Substitutions in a nanobody against a bacterial nucleotidyltransferase domain

The surface covered by this nanobody lay on a bacterial nucleotidyltransferase domain-containing protein. Its strands and loops presented a group of aspartates beside several aromatic rings, a further loop carried a tryptophan and a valine, and a helix added a phenylalanine and an arginine. Every structure and binding outcome described here was computed, and none was measured.

The target sequence was: MSVRVWRTDREAVLARLRQWATELGRDPQVLAVVLFGSLARGDHTAASDADVLILLRESQEDFRDRIPRFLPVGLGVGADVFPYTLEEARRSLTEGWGVVRAALAEGQVLFERADDSPLPSLRRLLARSPR

The starting nanobody sequence was: QVQLQESGGGLVQAGDSLRLSCAASGRTFSLKAVGWFRQAPGKEREFVAGIYLKLGITHYADFVKGRFTISRDNVKNTVYLQMNSLKPEDTAVYYCAARDNNGFPHDEDLKDYWGQGTQVTVSS

In silico complex, binder last:
């Protein structure tokens, strides 16, 4: 297969992911949606799932119970989702665990709430956090 | 249904290296992350290192201080813990644990599967 075919597939997948992220953003608890991993870097295979950080204002659910709410249905591409609250994302950065550092460093923003985005403050925290 | 089998433990001297393996069998396609934990006699079990299997992103407890490295071989469904510069304080039973969700690597409550453990003993 040619490079042209592979790039066309990626653009179609990204368009579907942006549409899905926009739909997620209708929930006021969703502050941002960030694509990361191989699809964001452009080194994915056709079978790769998307890796998606979903930043929530807050949540009353334990982490395990959140996941079904944020899995795509009818998207046509698989997604591994990371529905973190803003507090969990801050702790991930300061304590050095999880995926938030990778998502902020290499990620592509699919949705961001215009008047209440957490991303500027998280990026500042990333810059001041050890490795 | 996933089974985890640790191996590679043993008795070594301070300063030595040891490599632990965690082999997964069964319905391994659902696994998202693996972690290593350890429990010394009379102490609570504590997190050592974790890895997201697809992403390859790793995490380490502070006491590791660059001495241990977690890695994976997704073809063999095996996760490794390379332990260098071992100290007597590293003496413990080492467990691997796995989960089928993208939860936090250090959180024991999010682990769906546990191995039986392998003893590591470091003499001075």
């Amino acid at each position: 297969m040619s490079v042209r075919v592979w790039r066309t597939d990626r653009e179609a997948v990204l368009a579907r992911l942006r549409q899905w992220a926009t739909e997620l953003g209708r929930d006021p608890q969703v502050l941002a949606v960030v694509l990361f991993g191989s699809l964001a870097r452009g080194d994915h295979t056709a079978a790769s799932d998307a890796d998606v950080l979903i930043l929530l204002r807050e949540s009353q659910e334990d982490f395990r119970d959140r996941i079904p709410r944020f899995l795509p249905v009818g998207l046509g591409v698989g997604a591994d989702v990371f529905p973190y609250t803003l507090e969990e994302a801050r702790r991930s950065l300061t304590e050095g665990w999880g995926v938030v550092r990778a998502a902020l460093a290499e990620g592509q923003v699919l949705f961001e709430r215009a008047d209440d985005s957490p991303l500027p403050s998280l990026r500042r925290l990333l810059a001041r956090s050890p490795r | 249904q996933v089974q985890l089998q640790e191996s590679g433990g043993g008795l070594v001297q301070a300063g030595d290296s040891l490599r632990l393996s965690c082999a997964a069998s069964g319905r391994t396609f659902s696994l998202k992350a693996v972690g290593w934990f350890r429990q010394a006699p009379g102490k609570e079990r504590e997190f050592v290192a974790g890895i997201y299997l697809k992403l390859g992103i790793t995490h380490y407890a502070d006491f590791v201080k660059g001495r241990f490295t977690i890695s994976r071989d997704n073809v063999k469904n095996t996760v490794y813990l390379q332990m260098n510069s071992l100290k007597p304080e590293d003496t413990a039973v080492y467990y691997c644990a796995a989960r089928d969700n993208n939860g936090f690597p250090h959180d024991e409550d999010l682990k769906d599967y546990w191995g039986q453990g392998t003893q590591v003993t470091v003499s001075s």

Residues were numbered sequentially along each chain, without an antibody numbering scheme. In the starting model, the binder's K32 in CDR1 and K54 in CDR2 formed salt bridges with target D80, and K54 also paired with target D51. Other CDR2 residues lay against the target's F36, F82 and the loop from W97 to V99. CDR3 spanned the surface from target W97 to the helix bearing F63 and R64. Each design was made from the best one so far, the incumbent, and compared with it.

The first design combined G103S and F104L in CDR3. Binder G103 had only grazed target F63, while F104 had rested against target F63, Y84, E88 and W97. The result was a large predicted loss. The serine packed against F63, and the leucine kept Y84 and E88 and reached target S92, but gave up F63 and W97. A leucine probably could not span the aromatic residues as the phenyl ring had, although replacing the flexible glycine may also have been costly.

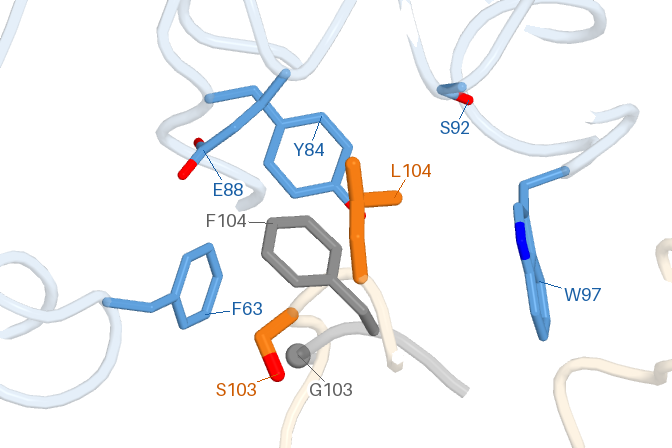
Binder substitutions G103S and F104L are shown with target F63, Y84, E88, S92 and W97, with old side chains in gray, new ones in orange and target residues in blue. Each close-up shows one of several predicted models, with close polar atoms joined by dashes; only those that persist from model to model count as bonds in the text.

Next came Y52V in CDR2 with L110W in CDR3. Binder Y52 had touched target F82, G98 and V99 and hydrogen-bonded to Y84, while binder L110 had met target R64 through both packing and a backbone hydrogen bond. The pair was predicted to weaken binding. The valine contacted only target W97, and the tryptophan found no stable partner. Both positions had surrendered their original contacts, so either could have been responsible.

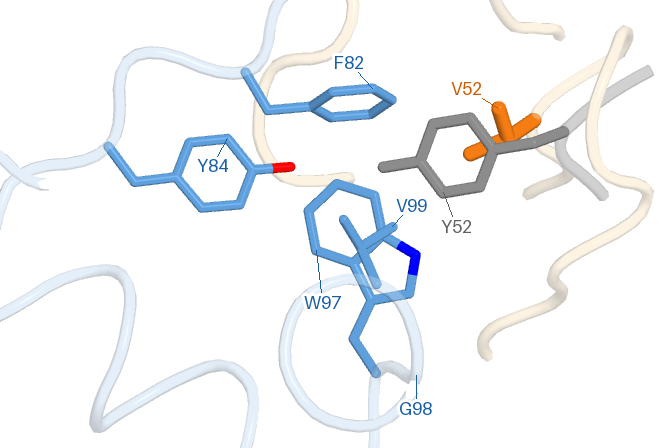
Binder substitution Y52V is shown with target F82, Y84, W97, G98 and V99.

The substitution I57V removed one carbon from a CDR2 side chain that had leaned on target V99. It gave a predicted loss. The valine only brushed target G98 and A102, which suggested that the extra length of isoleucine helped the binder reach its hydrophobic partner.

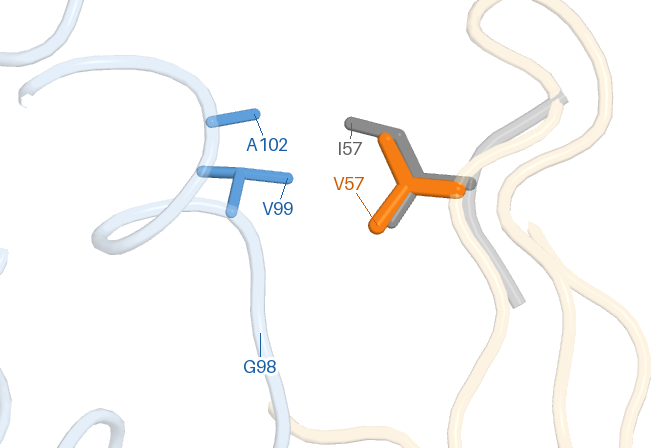
Binder substitution I57V is shown with target G98, V99 and A102.

L110I and D112E altered two CDR3 residues that faced target R64, the leucine through packing and its backbone, the aspartate through a salt bridge. Binding was predicted to weaken. The glutamate preserved the salt bridge and lay against the arginine, but the isoleucine made no lasting contact. Branching close to the backbone at 110, or the longer acid at 112, may have shifted this part of the loop.

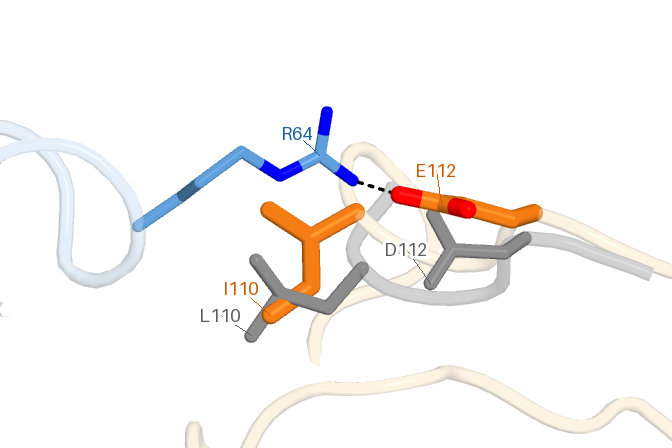
Binder substitutions L110I and D112E are shown with target R64.

Another design paired Y52G with L55D in CDR2. The tyrosine had contacted target F82, Y84, G98 and V99, and the leucine had sat against target F36, D51 and F82. The predicted loss was large, and the nanobody could no longer be placed on the target with confidence, so no new contacts could be assigned. On chemical grounds, removing two bulky side chains while bringing a negative charge toward D51 was a plausible cause.

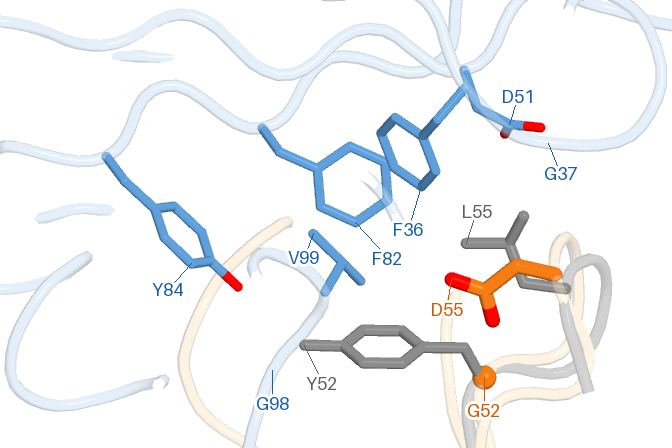
Binder substitutions Y52G and L55D are laid onto the earlier design's pose, with target F36, G37, D51, F82, Y84, G98 and V99.

With the starting sequence still the incumbent, N101S shortened a CDR3 residue that had only skimmed target F63, R64 and I67. This substitution was predicted to strengthen binding, and the design became the incumbent. The serine retained just a faint contact with I67, so the contacts did not explain the improvement.

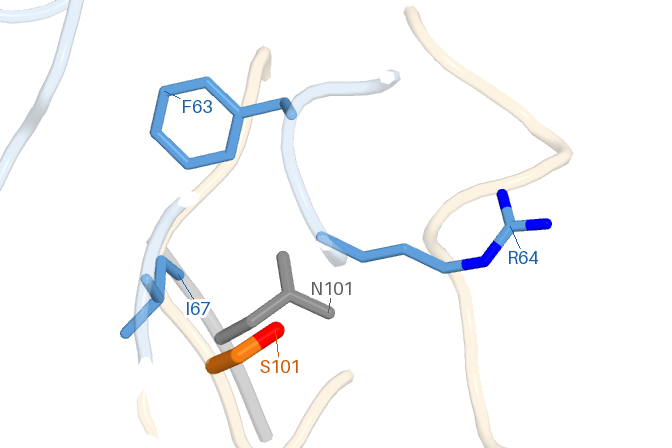
Binder substitution N101S is shown with target F63, R64 and I67.

On that background, L110E and K111A were introduced together in CDR3. The leucine had packed against target R64, whereas the lysine had no consistent partner on the target. A predicted gain followed, and both substitutions were carried forward. Binder E110 hydrogen-bonded to R64 through its backbone, and A111 remained out of steady contact. Elsewhere, binder I57 regained target V99 and binder N102 formed a hydrogen bond to target D80, while binder P105 left target W97. Adding an acid and removing a base may have made the loop more compatible with the arginine, but no new salt bridge appeared, and neither substitution was tested alone.

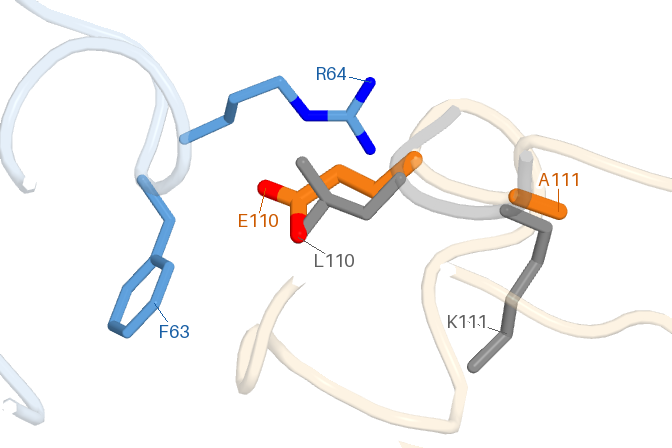
Binder substitutions L110E and K111A are shown with target F63 and R64.

The following design carried H59S in CDR2 and S101R in CDR3. The histidine had rested on target W97, and the serine had lightly touched target R64 and I67. Together they produced a predicted loss. Binder S59 kept W97 and hydrogen-bonded to the backbone of target G98. Binder R101 packed against R64 and bonded to its backbone, but in doing so brought two positive charges close together. Repulsion may have outweighed the added bonds, though a cost from removing the histidine could not be excluded.

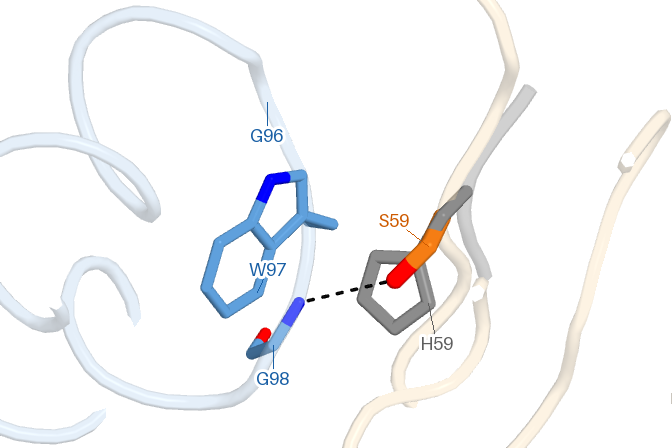
Binder substitution H59S is shown with target G96, W97 and G98.

H59W and N102W placed tryptophans in CDR2 and CDR3. In the incumbent, binder H59 touched target W97, and binder N102 lay on target F82 and hydrogen-bonded to D80. This design was predicted to weaken binding greatly. Yet all of those contacts survived, and W102 added one with target F63. The contacts therefore offered no explanation, although the large rings may have been hard to accommodate.

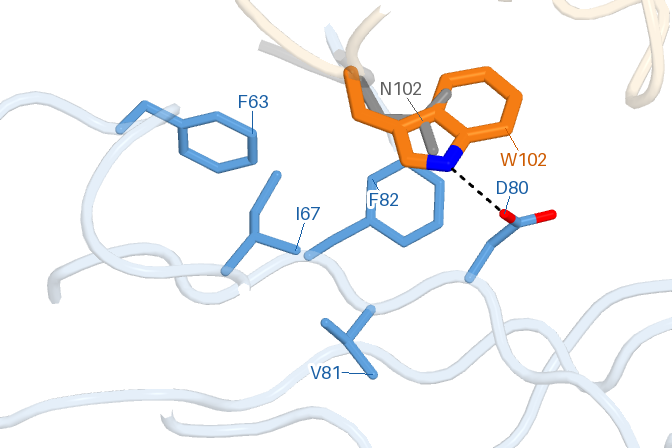
Binder substitution N102W is shown with target F63, I67, D80, V81 and F82.

G103L and F104Y changed the CDR3 glycine beside target F63 and the phenylalanine seated among target F63, Y84, E88 and W97. A large predicted loss resulted. The leucine packed against F63, while the tyrosine touched target W97 and G98 and no longer met F63, Y84 or E88. Binder N102 also lost its bond to target D80. Either the new bulk at 103 or the added hydroxyl at 104 could have displaced the ring.

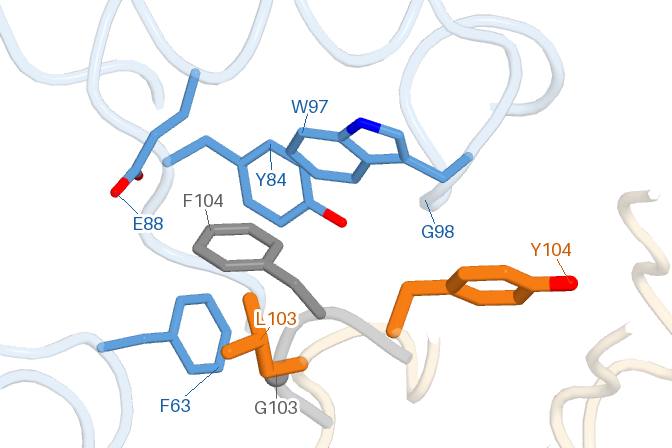
Binder substitutions G103L and F104Y are shown with target F63, Y84, E88, W97 and G98.

Y52R replaced the CDR2 tyrosine, which in the incumbent lay against target G98 and V99. On its own it brought a large predicted loss. The arginine kept V99 and hydrogen-bonded to target Y84, and binder N102 gained hydrogen bonds as well, but binder L55 came away from target D51 and F82. The aromatic ring probably supported the packing of its CDR2 neighbor in a way that new polar contacts could not replace.

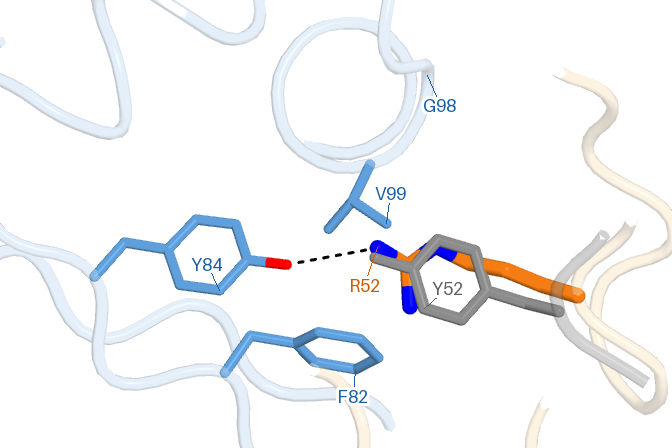
Binder substitution Y52R is shown with target F82, Y84, G98 and V99.

L55S put a small polar residue where the CDR2 leucine had met target F36, D51 and F82. Binding was predicted to weaken sharply. The serine scarcely reached D51, binder K54 lost its salt bridges to target D51 and D80, and binder I57 lost target V99. The leucine thus appeared both to cover the two phenylalanines and to hold the surrounding loop in position.

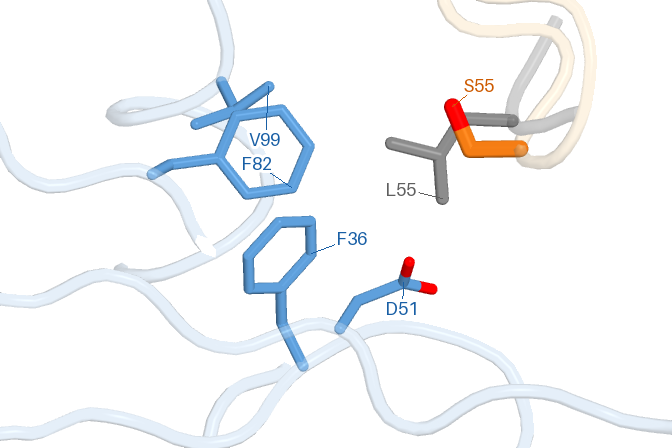
Binder substitution L55S is shown with target F36, D51, F82 and V99.

R99L exchanged a CDR3 arginine that had made no persistent contact with the target. The outcome was a predicted gain, and this design became the incumbent. The leucine had no stable target partner either, although binder Y52 recovered its contact with target F82. Direct contacts at the substituted position did not account for the result, which may have reflected a change in loop shape or charge.

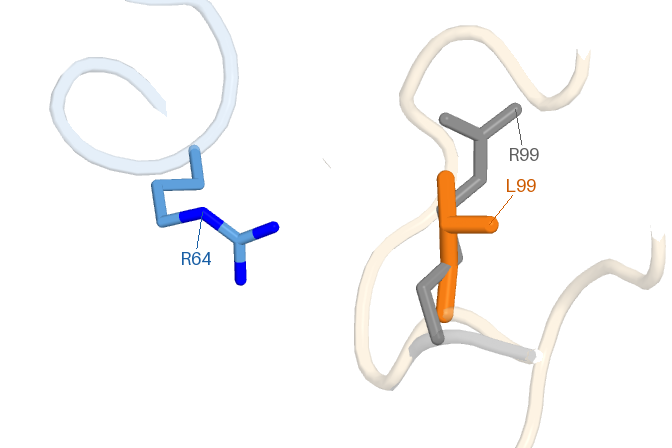
Binder substitution R99L is shown with target R64.

N102F and G103R were then made in CDR3, where the asparagine had rested on target F82 and the glycine had grazed target F63. They were predicted to weaken binding substantially. The phenylalanine packed against target D80 and F82, while the arginine pressed against the like-charged target R64. Binder F104 lost F63, binder Y52 lost F82, and binder K54 lost its hydrogen bond to the backbone of target D49. Repulsion and crowding were both plausible causes, and this design could not separate them.

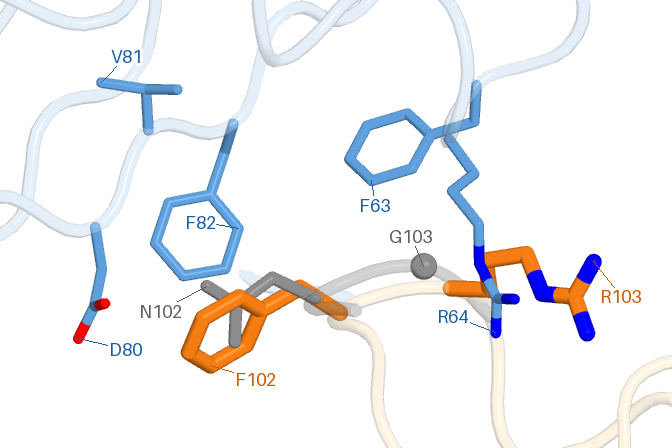
Binder substitutions N102F and G103R are shown with target F63, R64, D80, V81 and F82.

L55K introduced a positive charge at the CDR2 position that had contacted target F36, D51 and F82. It led to a large predicted loss. The lysine formed a salt bridge with D51 but touched neither phenylalanine, and binder Y52 slipped off target F82 and V99. Taken with the serine and aspartate variants, this suggested that hydrophobic packing at 55 mattered more than pairing with the nearby acid.

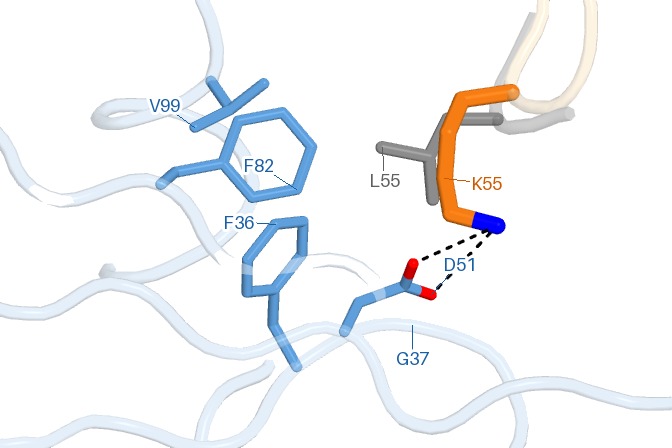
Binder substitution L55K is shown with target F36, G37, D51, F82 and V99.

The best design overall carried R99L, N101S, L110E and K111A, all in CDR3. It represented a large predicted gain over the starting nanobody, and its interface was modelled with confidence.

Its sequence was: QVQLQESGGGLVQAGDSLRLSCAASGRTFSLKAVGWFRQAPGKEREFVAGIYLKLGITHYADFVKGRFTISRDNVKNTVYLQMNSLKPEDTAVYYCAALDSNGFPHDEDEADYWGQGTQVTVSS

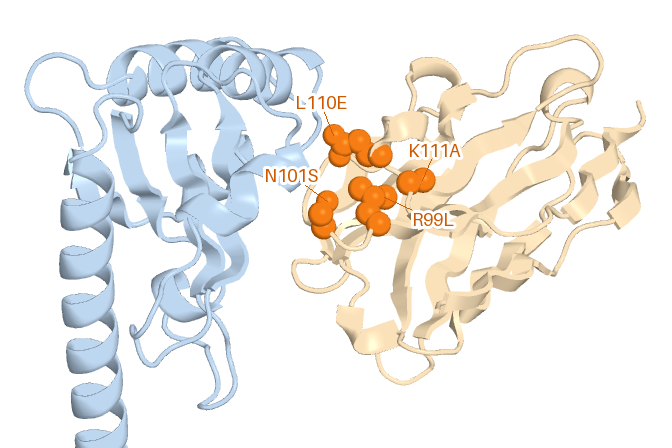
The whole final complex is shown with the target in pale blue, the binder in pale orange and the side chains that differ from the start as orange spheres.

The predictions favored a binder that kept its hydrophobic contacts intact. In CDR2 this meant tyrosine at 52 against target F82, G98 and V99, leucine at 55 against target F36 and F82, and isoleucine at 57 against target V99, each supported by a single substitution. In CDR3 they favored a compact N102, glycine at 103 and phenylalanine at 104 among target F63, Y84, E88 and W97, although these positions were changed only in pairs. Around this core, binder K32 and K54 met the target's aspartates, binder H59 and H106 lay on target W97, and binder D112 and the backbone of E110 held target R64. Of these, K32, K54 and H106 were never varied, so their importance was inferred from contacts alone.

The predicted gains came from CDR3 positions outside that core: leucine at 99, serine at 101, and glutamate at 110 together with alanine at 111. The predictions disfavored small or charged replacements for the hydrophobic CDR2 residues, designs with added bulk at binder positions 102 or 103, and designs that set an arginine beside target R64. An extra hydrogen bond or salt bridge did not make up for lost hydrophobic packing in the core.